A lysine stands on one strand of the target, the peptidoglycan-binding protein LysM from Chryseobacterium, and the CDR3 loop of a designed nanobody gathers around it. Every structure and binding change described here comes from computation, not from experiment.

The target's sequence is: MKQFLLTALALVAFATSKAQQVKLNVILKPIQTLVVNDEQKTVNLEYSTTNDYLNGVGKTNQDHLTIYSTGGFQVKVKANNANMQLAGKTMAVNTVKLTASAGSQALSNASYQSDLSLTASETTLVSSSNGAVNKNVSVKYQGAGANAYIDNYVPNQNPSTYTADLVYSIVSA

The starting nanobody's sequence is: QVQLQESGGGLVQAGGSLRLSCAASGSTSNIDEMGWYRQAPGKQREFVAISTKTGDSDAGSVKGRFTISRDNAKNTVYLQMNSLEPEDTAVYYCNVFVEKRDYWGQGTQVTVSA

Folding the sequences together gives this model.
Amino acid sequence: MKQFLLTALALVAFATSKAQQVKLNVILKPIQTLVVNDEQKTVNLEYSTTNDYLNGVGKTNQDHLTIYSTGGFQVKVKANNANMQLAGKTMAVNTVKLTASAGSQALSNASYQSDLSLTASETTLVSSSNGAVNKNVSVKYQGAGANAYIDNYVPNQNPSTYTADLVYSIVSA
Amino acid sequence: QVQLQESGGGLVQAGGSLRLSCAASGSTSNIDEMGWYRQAPGKQREFVAISTKTGDSDAGSVKGRFTISRDNAKNTVYLQMNSLEPEDTAVYYCNVFVEKRDYWGQGTQVTVSA
Repeated sequence: MKQFLLTALALVAFATSKAQQVKLNVILKPIQTLVVNDEQKTVNLEYSTTNDYLNGVGKTNQDHLTIYSTGGFQVKVKANNANMQLAGKTMAVNTVKLTASAGSQALSNASYQSDLSLTASETTLVSSSNGAVNKNVSVKYQGAGANAYIDNYVPNQNPSTYTADLVYSIVSA
Repeated sequence: QVQLQESGGGLVQAGGSLRLSCAASGSTSNIDEMGWYRQAPGKQREFVAISTKTGDSDAGSVKGRFTISRDNAKNTVYLQMNSLEPEDTAVYYCNVFVEKRDYWGQGTQVTVSA
């Protein structure tokens, strides 16, 4: 009789149940958007005085760029050509320098270049390890001083205008 | 012409504070921007803070520790630097933009020891 109770306990089967599963996928796609301020799509550096030629001419553009990015990014800038042309004269784009700074809606953790020379190749102006939701960057444009442009005036063309097209781009980093 | 006089740099221990000043003199009747930049050894000059007619902004890496302020009557910009860390060691430059001219100070050394 005592061993019959131990045998009855040994016959207790363990049942397992199978859990039901649903696979959840959250699918994230990248977004990088860069917008240049519509009021600032033309930048004029006008040289009209002896002091302008000696000391250079600059222009500050508050909130020049607006950025939306999923994750870290780089903002790059280039000119369409290494030289601007007018009537057989040339002006190198690398005589123009850009300085970036925080805009009114500042990036949370960004590196900003100062005195960045324009080139015909992409150069990083701003980098961030974090994403951005409609954050701004201000950009200052600075033309050369030291009378660097003194021989760029074209006779019978008043004003003598040198033009570069700048391309701003954003890439995931 | 505009002349810039920077002051307030020096040696401080980590966790300490400094206040930088930059006084602009000369042709200062319409200052558009005043700001602070810094350059650590072997690095490029980087943005720290700026004061414009539309408001003040700073680099995210210094947010909450550094505060820019401006006294327009004295044409002077300040940088209050709190909770300083060795990574803040650099030459700090004042920058002023007036109409179409960019002016840079000679720099003031800030050294933060561990």

Residues are numbered sequentially along each chain, not by an antibody scheme. The lysine is the target's Lys140. Nearby, the binder's CDR3 also meets the target's Asp52, while its framework and CDR2 lie along the stretch from Thr99 to Asp115. Each mutant is compared with the reference, the best design so far, which at first is the starting nanobody.

What happens with serine in place of Asp102, in the binder's CDR3? The mutation is predicted to diminish binding sharply. The aspartate packs against the target's Lys140 and forms a salt bridge with it. Serine is shorter and uncharged, and the mutant cannot be placed reliably on the target, probably because that pairing is gone.

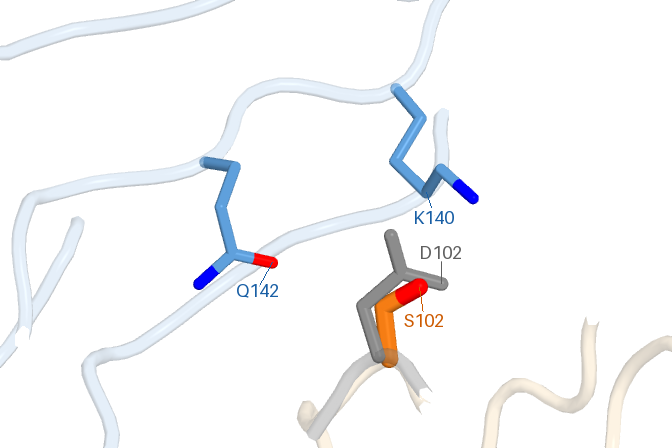
Serine in place of Asp102, overlaid near the target's Lys140 and Gln142, with the old side chain gray, the new one orange and target residues blue. In every panel, a dashed line is a polar contact in that particular model; the text follows the consensus of the predictions, so the two can differ.

How does threonine in place of Ser57, in CDR2, compare? Predicted binding is about the same, so the reference stays. Serine rests on the target's Ala102 and hydrogen-bonds to the Gly103 backbone. Threonine only grazes those residues and Ala106, which suggests the hydrogen bond is dispensable.

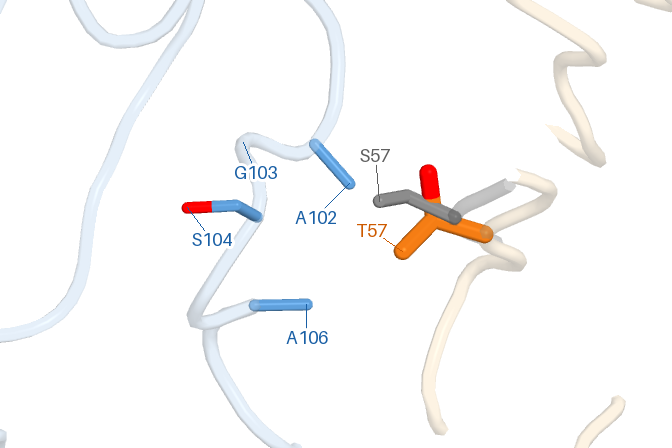
Threonine in place of Ser57, beside the target's Ala102, Gly103, Ser104 and Ala106.

What about leucine in place of Ile50, also in CDR2? This mutant is a poorer predicted binder. Isoleucine just brushes the target's Ser101 and Ala102, yet with leucine no dependable binding position emerges. Such light contacts explain little; isoleucine's branching close to the backbone may help support the binder's own strand.

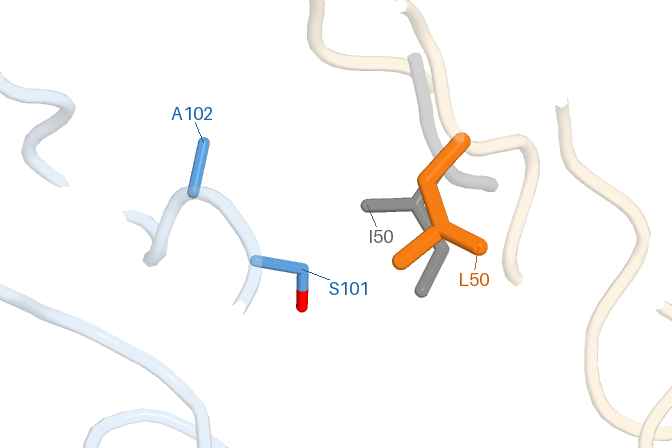
Leucine in place of Ile50, beside the target's Ser101 and Ala102.

Does serine in place of Thr54, further along CDR2, make a difference? It scores about level with the reference and is not kept. Both side chains carry a hydroxyl and lightly touch the target's Gln62, so threonine's extra methyl seems to matter little here.

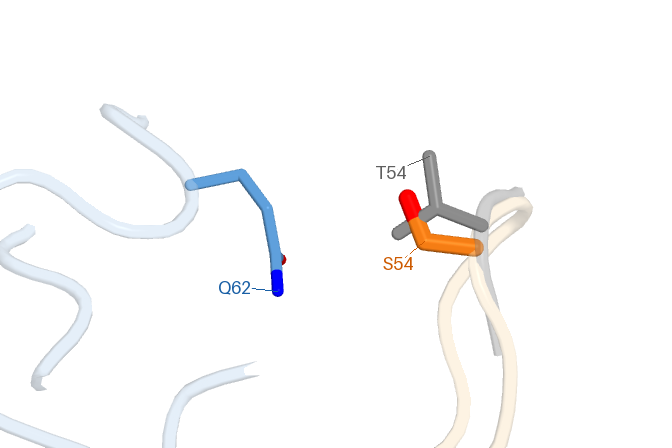
Serine in place of Thr54, near the target's Gln62.

What does tryptophan in place of Asn95, at the base of CDR3, do? The mutant is far less likely to bind, by the model. Asparagine accepts a hydrogen bond from the target's Lys140. The large indole ring cannot play that part and may crowd the lysine, and the complex no longer takes a well-defined shape.

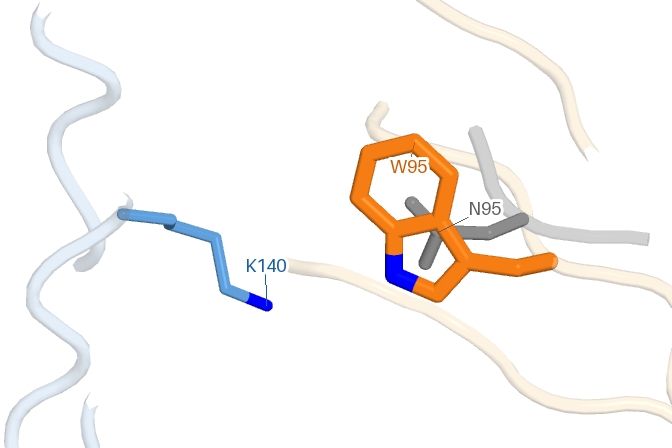
Tryptophan in place of Asn95, near the target's Lys140.

How does the binder fare with glutamate in place of Asp102? It scores far below the reference, and its position on the target becomes uncertain. Glutamate keeps the negative charge but is one carbon longer. The salt bridge to the target's Lys140 therefore seems to depend on reach as well as charge.

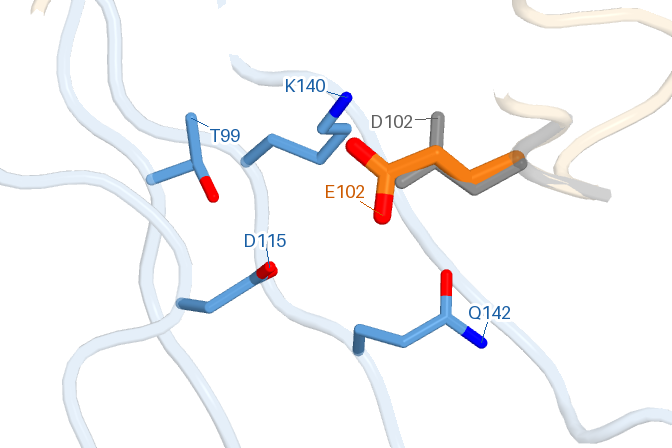
Glutamate in place of Asp102, overlaid near the target's Thr99, Asp115, Lys140 and Gln142.

What follows from glutamine in place of Ser57? The mutation is predicted to boost binding, and this mutant becomes the reference. Like serine, glutamine lies against the target's Ala102, but it lacks the hydrogen bond to the Gly103 backbone. A longer, flexible polar side chain may suit this exposed loop, though the contacts do not account for the gain.

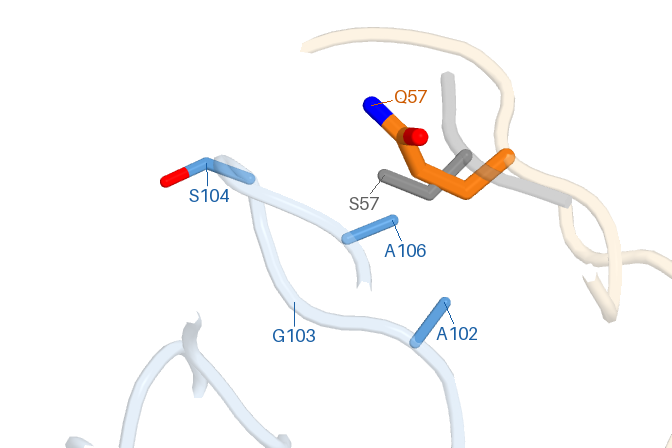
Glutamine in place of Ser57, beside the target's Ala102, Gly103, Ser104 and Ala106.

With Gln57 carried forward, what of asparagine in place of Asp102? The result is a much poorer predicted binder, with no settled position. In the reference, the aspartate pairs with the target's Lys140 while sitting close to the like-charged Asp115. Asparagine keeps the shape and removes the charge, so any relief from repulsion appears too small to repay the lost salt bridge.

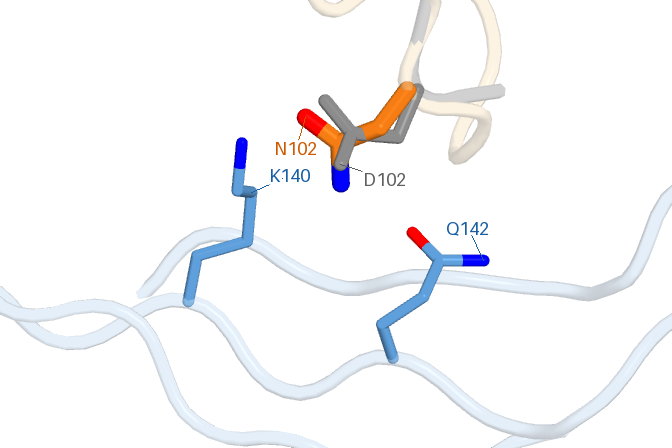
Asparagine in place of Asp102, overlaid near the target's Lys140 and Gln142.

Does valine in place of Ala59, in CDR2, change anything? Predicted binding hardly moves, and alanine stays. It makes no lasting contact with the target, and the larger valine only skims the target's Ala110, apparently too lightly to count.

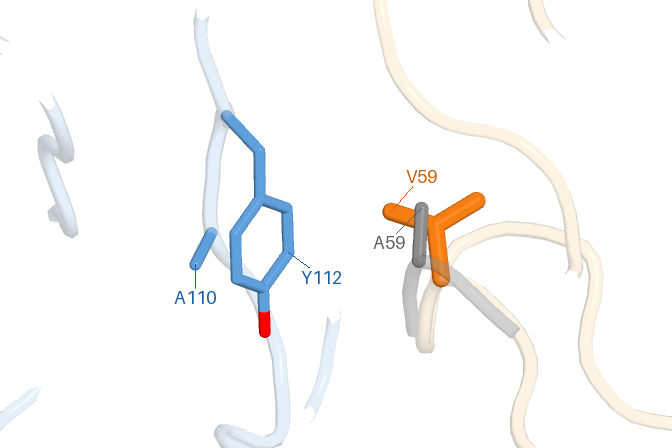
Valine in place of Ala59, near the target's Ala110 and Tyr112.

And serine in place of Thr52, in the same loop? This mutant is less likely to bind, by the model. Either residue makes only glancing contact with the target's Gln62, so the interface offers no clear reason. Threonine's methyl group may help hold CDR2 in shape.

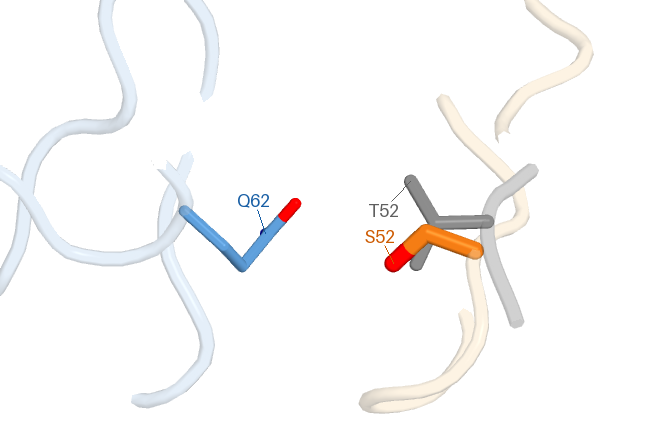
Serine in place of Thr52, near the target's Gln62.

What is the effect of histidine in place of Lys100, in CDR3? Predicted binding falls steeply. The lysine forms a salt bridge with the target's Asp52 and lies along Val57, while its backbone hydrogen-bonds to that of Gly58. Histidine is shorter and mostly neutral, so it probably cannot sustain the salt bridge, and no convincing complex results.

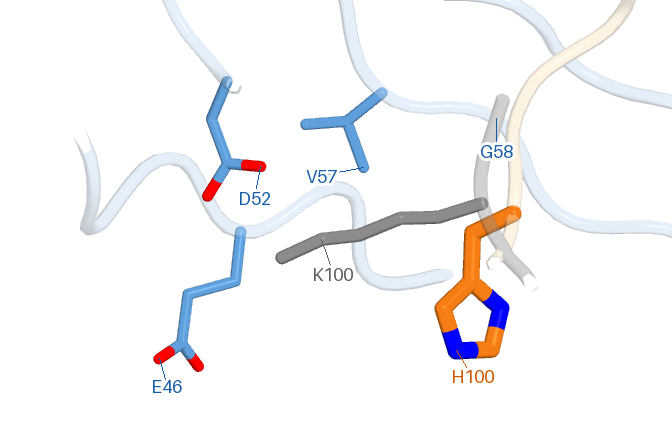
Histidine in place of Lys100, overlaid near the target's Glu46, Asp52, Val57 and Gly58.

How does histidine in place of Gln57 measure up? It scores below the reference. Where glutamine leans on the target's Ala102, histidine also covers Gly103 and Ser104 and hydrogen-bonds to the Gly103 backbone. Elsewhere, the binder's Trp104 comes to rest on the target's Ser114. These contacts leave the drop unexplained, a reminder that touching more of the target need not help.

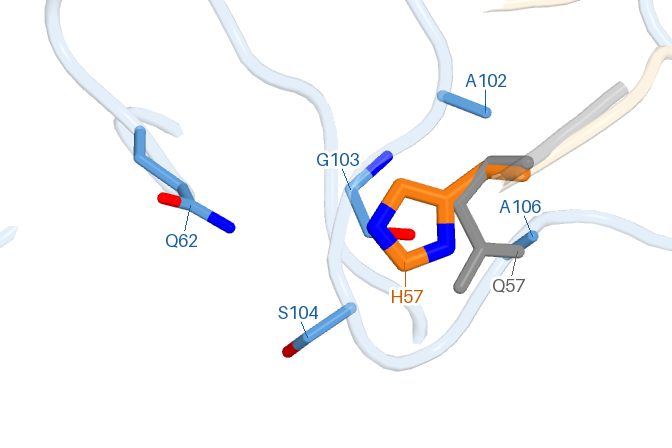
Histidine in place of Gln57, beside the target's Gln62, Ala102, Gly103, Ser104 and Ala106.

What comes of threonine in place of Phe97, in CDR3? The mutation is predicted to diminish binding greatly. The phenyl ring spreads over the target's Gly58, Lys59 and Thr60 and against Lys140. Having no side chain, glycine leaves a flat patch that suits a ring. Threonine is probably too small to cover it, and the mutant finds no reliable fit.

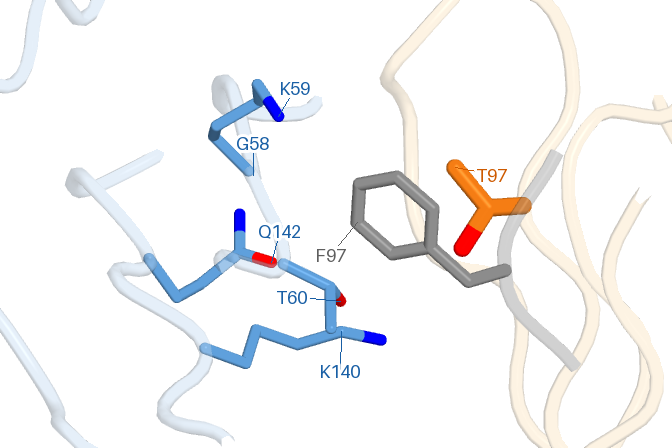
Threonine in place of Phe97, near the target's Gly58, Lys59, Thr60 and Lys140.

What if the binder carries tyrosine in place of Asp102? It is much less likely to bind, by the model, and cannot be positioned with any certainty. Tyrosine offers a ring and a hydroxyl, but neither seems to substitute for a compact carboxylate against the target's Lys140.

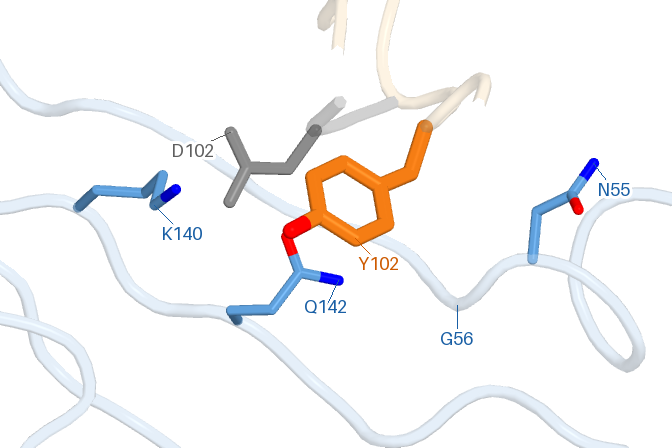
Tyrosine in place of Asp102, near the target's Asn55, Gly56, Lys140 and Gln142.

What happens with methionine in place of Gly55, in CDR2? The mutant is a better predicted binder and takes over as the reference. Glycine has no steady contact with the target, whereas methionine settles against Gln62, Gly103 and Ser104. The binder's Gln57 also gains contact with the target's Ala106. The flexible, nonpolar side chain probably helps by covering surface that glycine leaves open.

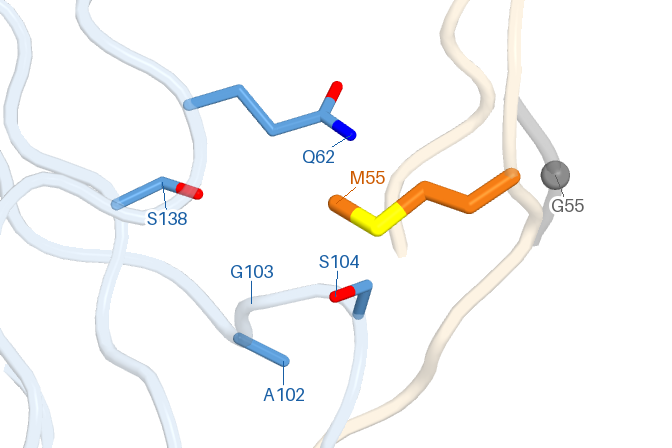
Methionine in place of Gly55, beside the target's Gln62, Gly103 and Ser104.

With both Met55 and Gln57 present, how does asparagine in place of Asp102 fare? It scores far below the reference. The salt bridge to the target's Lys140 is lost and the nanobody docks differently, with Asn102 hydrogen-bonding to the target's Gln74 and Ser172 backbone and resting on Ala173. The altered CDR2 apparently cannot hold the original arrangement without that charge.

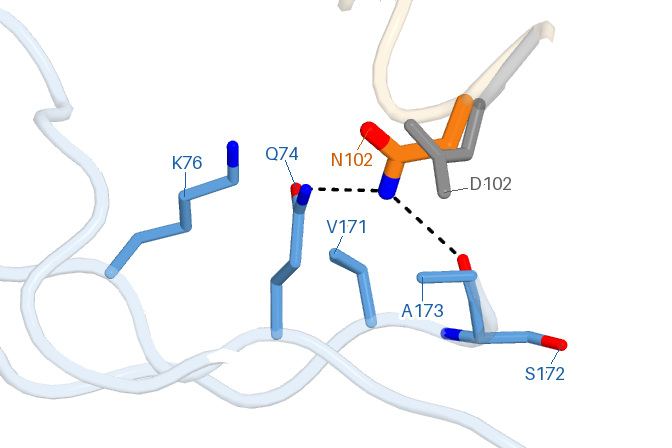
Asparagine in place of Asp102, with the two binders overlaid near the target's Gln74, Ser172 and Ala173.

What does tryptophan in place of Lys100 bring? It makes a far poorer predicted binder, with no clear placement. Tryptophan has ample surface to offer the target's Val57 but no charge for Asp52. As with histidine, a rigid ring seems unable to replace lysine's long, positively tipped chain.

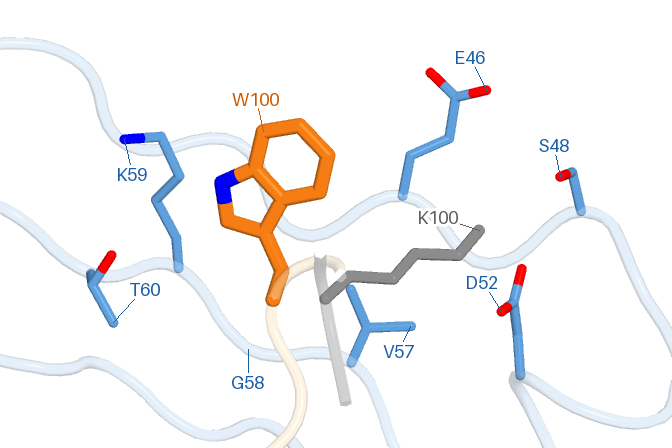
Tryptophan in place of Lys100, overlaid near the target's Asp52, Val57 and Gly58.

How does valine in place of Phe97 compare? This mutation is predicted to diminish binding severely, and the complex is left ill-defined. Valine is nonpolar but about as small as threonine. Together, the two mutants suggest that the target's patch between Gly58 and Lys140 needs the breadth of a ring, beyond mere hydrophobicity.

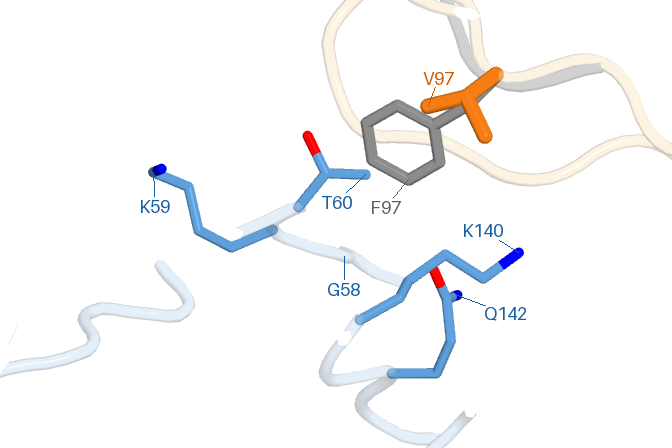
Valine in place of Phe97, overlaid near the target's Gly58, Lys59, Thr60 and Lys140.

The best design overall carries glutamine in place of Ser57 and methionine in place of Gly55. It is a far better predicted binder than the starting nanobody, and its interface is modelled with confidence.

Its sequence is: QVQLQESGGGLVQAGGSLRLSCAASGSTSNIDEMGWYRQAPGKQREFVAISTKTMDQDAGSVKGRFTISRDNAKNTVYLQMNSLEPEDTAVYYCNVFVEKRDYWGQGTQVTVSA

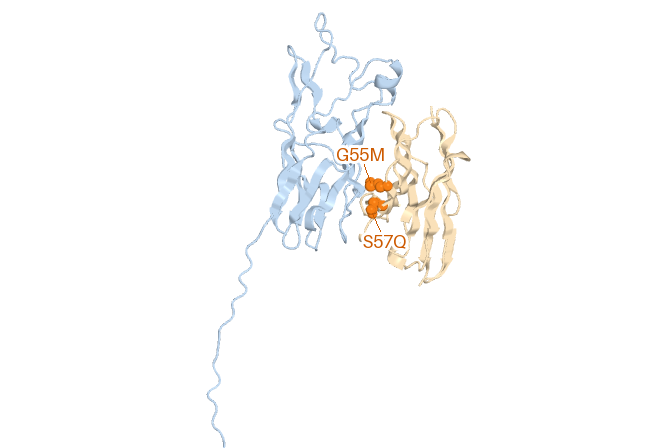
The whole final complex, with the target pale blue, the binder pale orange and the binder's Met55 and Gln57 side chains as orange spheres.

For this target, the predictions favor a closely fitted CDR3. Around the target's Lys140, the binder needs a short acid at Asp102, a small hydrogen-bonding amide at Asn95 and a broad ring at Phe97. The target's Asp52 calls for long, positive side chains, supplied by Lys100 and Arg101, although the arginine is untested. Also untested are the binder's Glu33 on Thr60, Tyr37 on Thr99, Arg45 paired with Asp115, and Phe47 on Ser101, Ala102 and Tyr112.

The predicted gains lie in CDR2, where flexible, nonpolar Met55 and polar Gln57 cover the target's loop from Ala102 to Ala106. In the final complex, Gln57 also hydrogen-bonds to the target's Ser104 backbone, and the binder's Thr52 and Thr54 to the target's Gln62. Binder positions 54 and 59 tolerate the small changes tried, while Ile50 and Thr52 are best kept. The predictions argue against histidine at 57 and, most strongly, against lengthening or neutralizing Asp102, putting bulk at 95, shrinking Phe97 or trading Lys100 for a ring.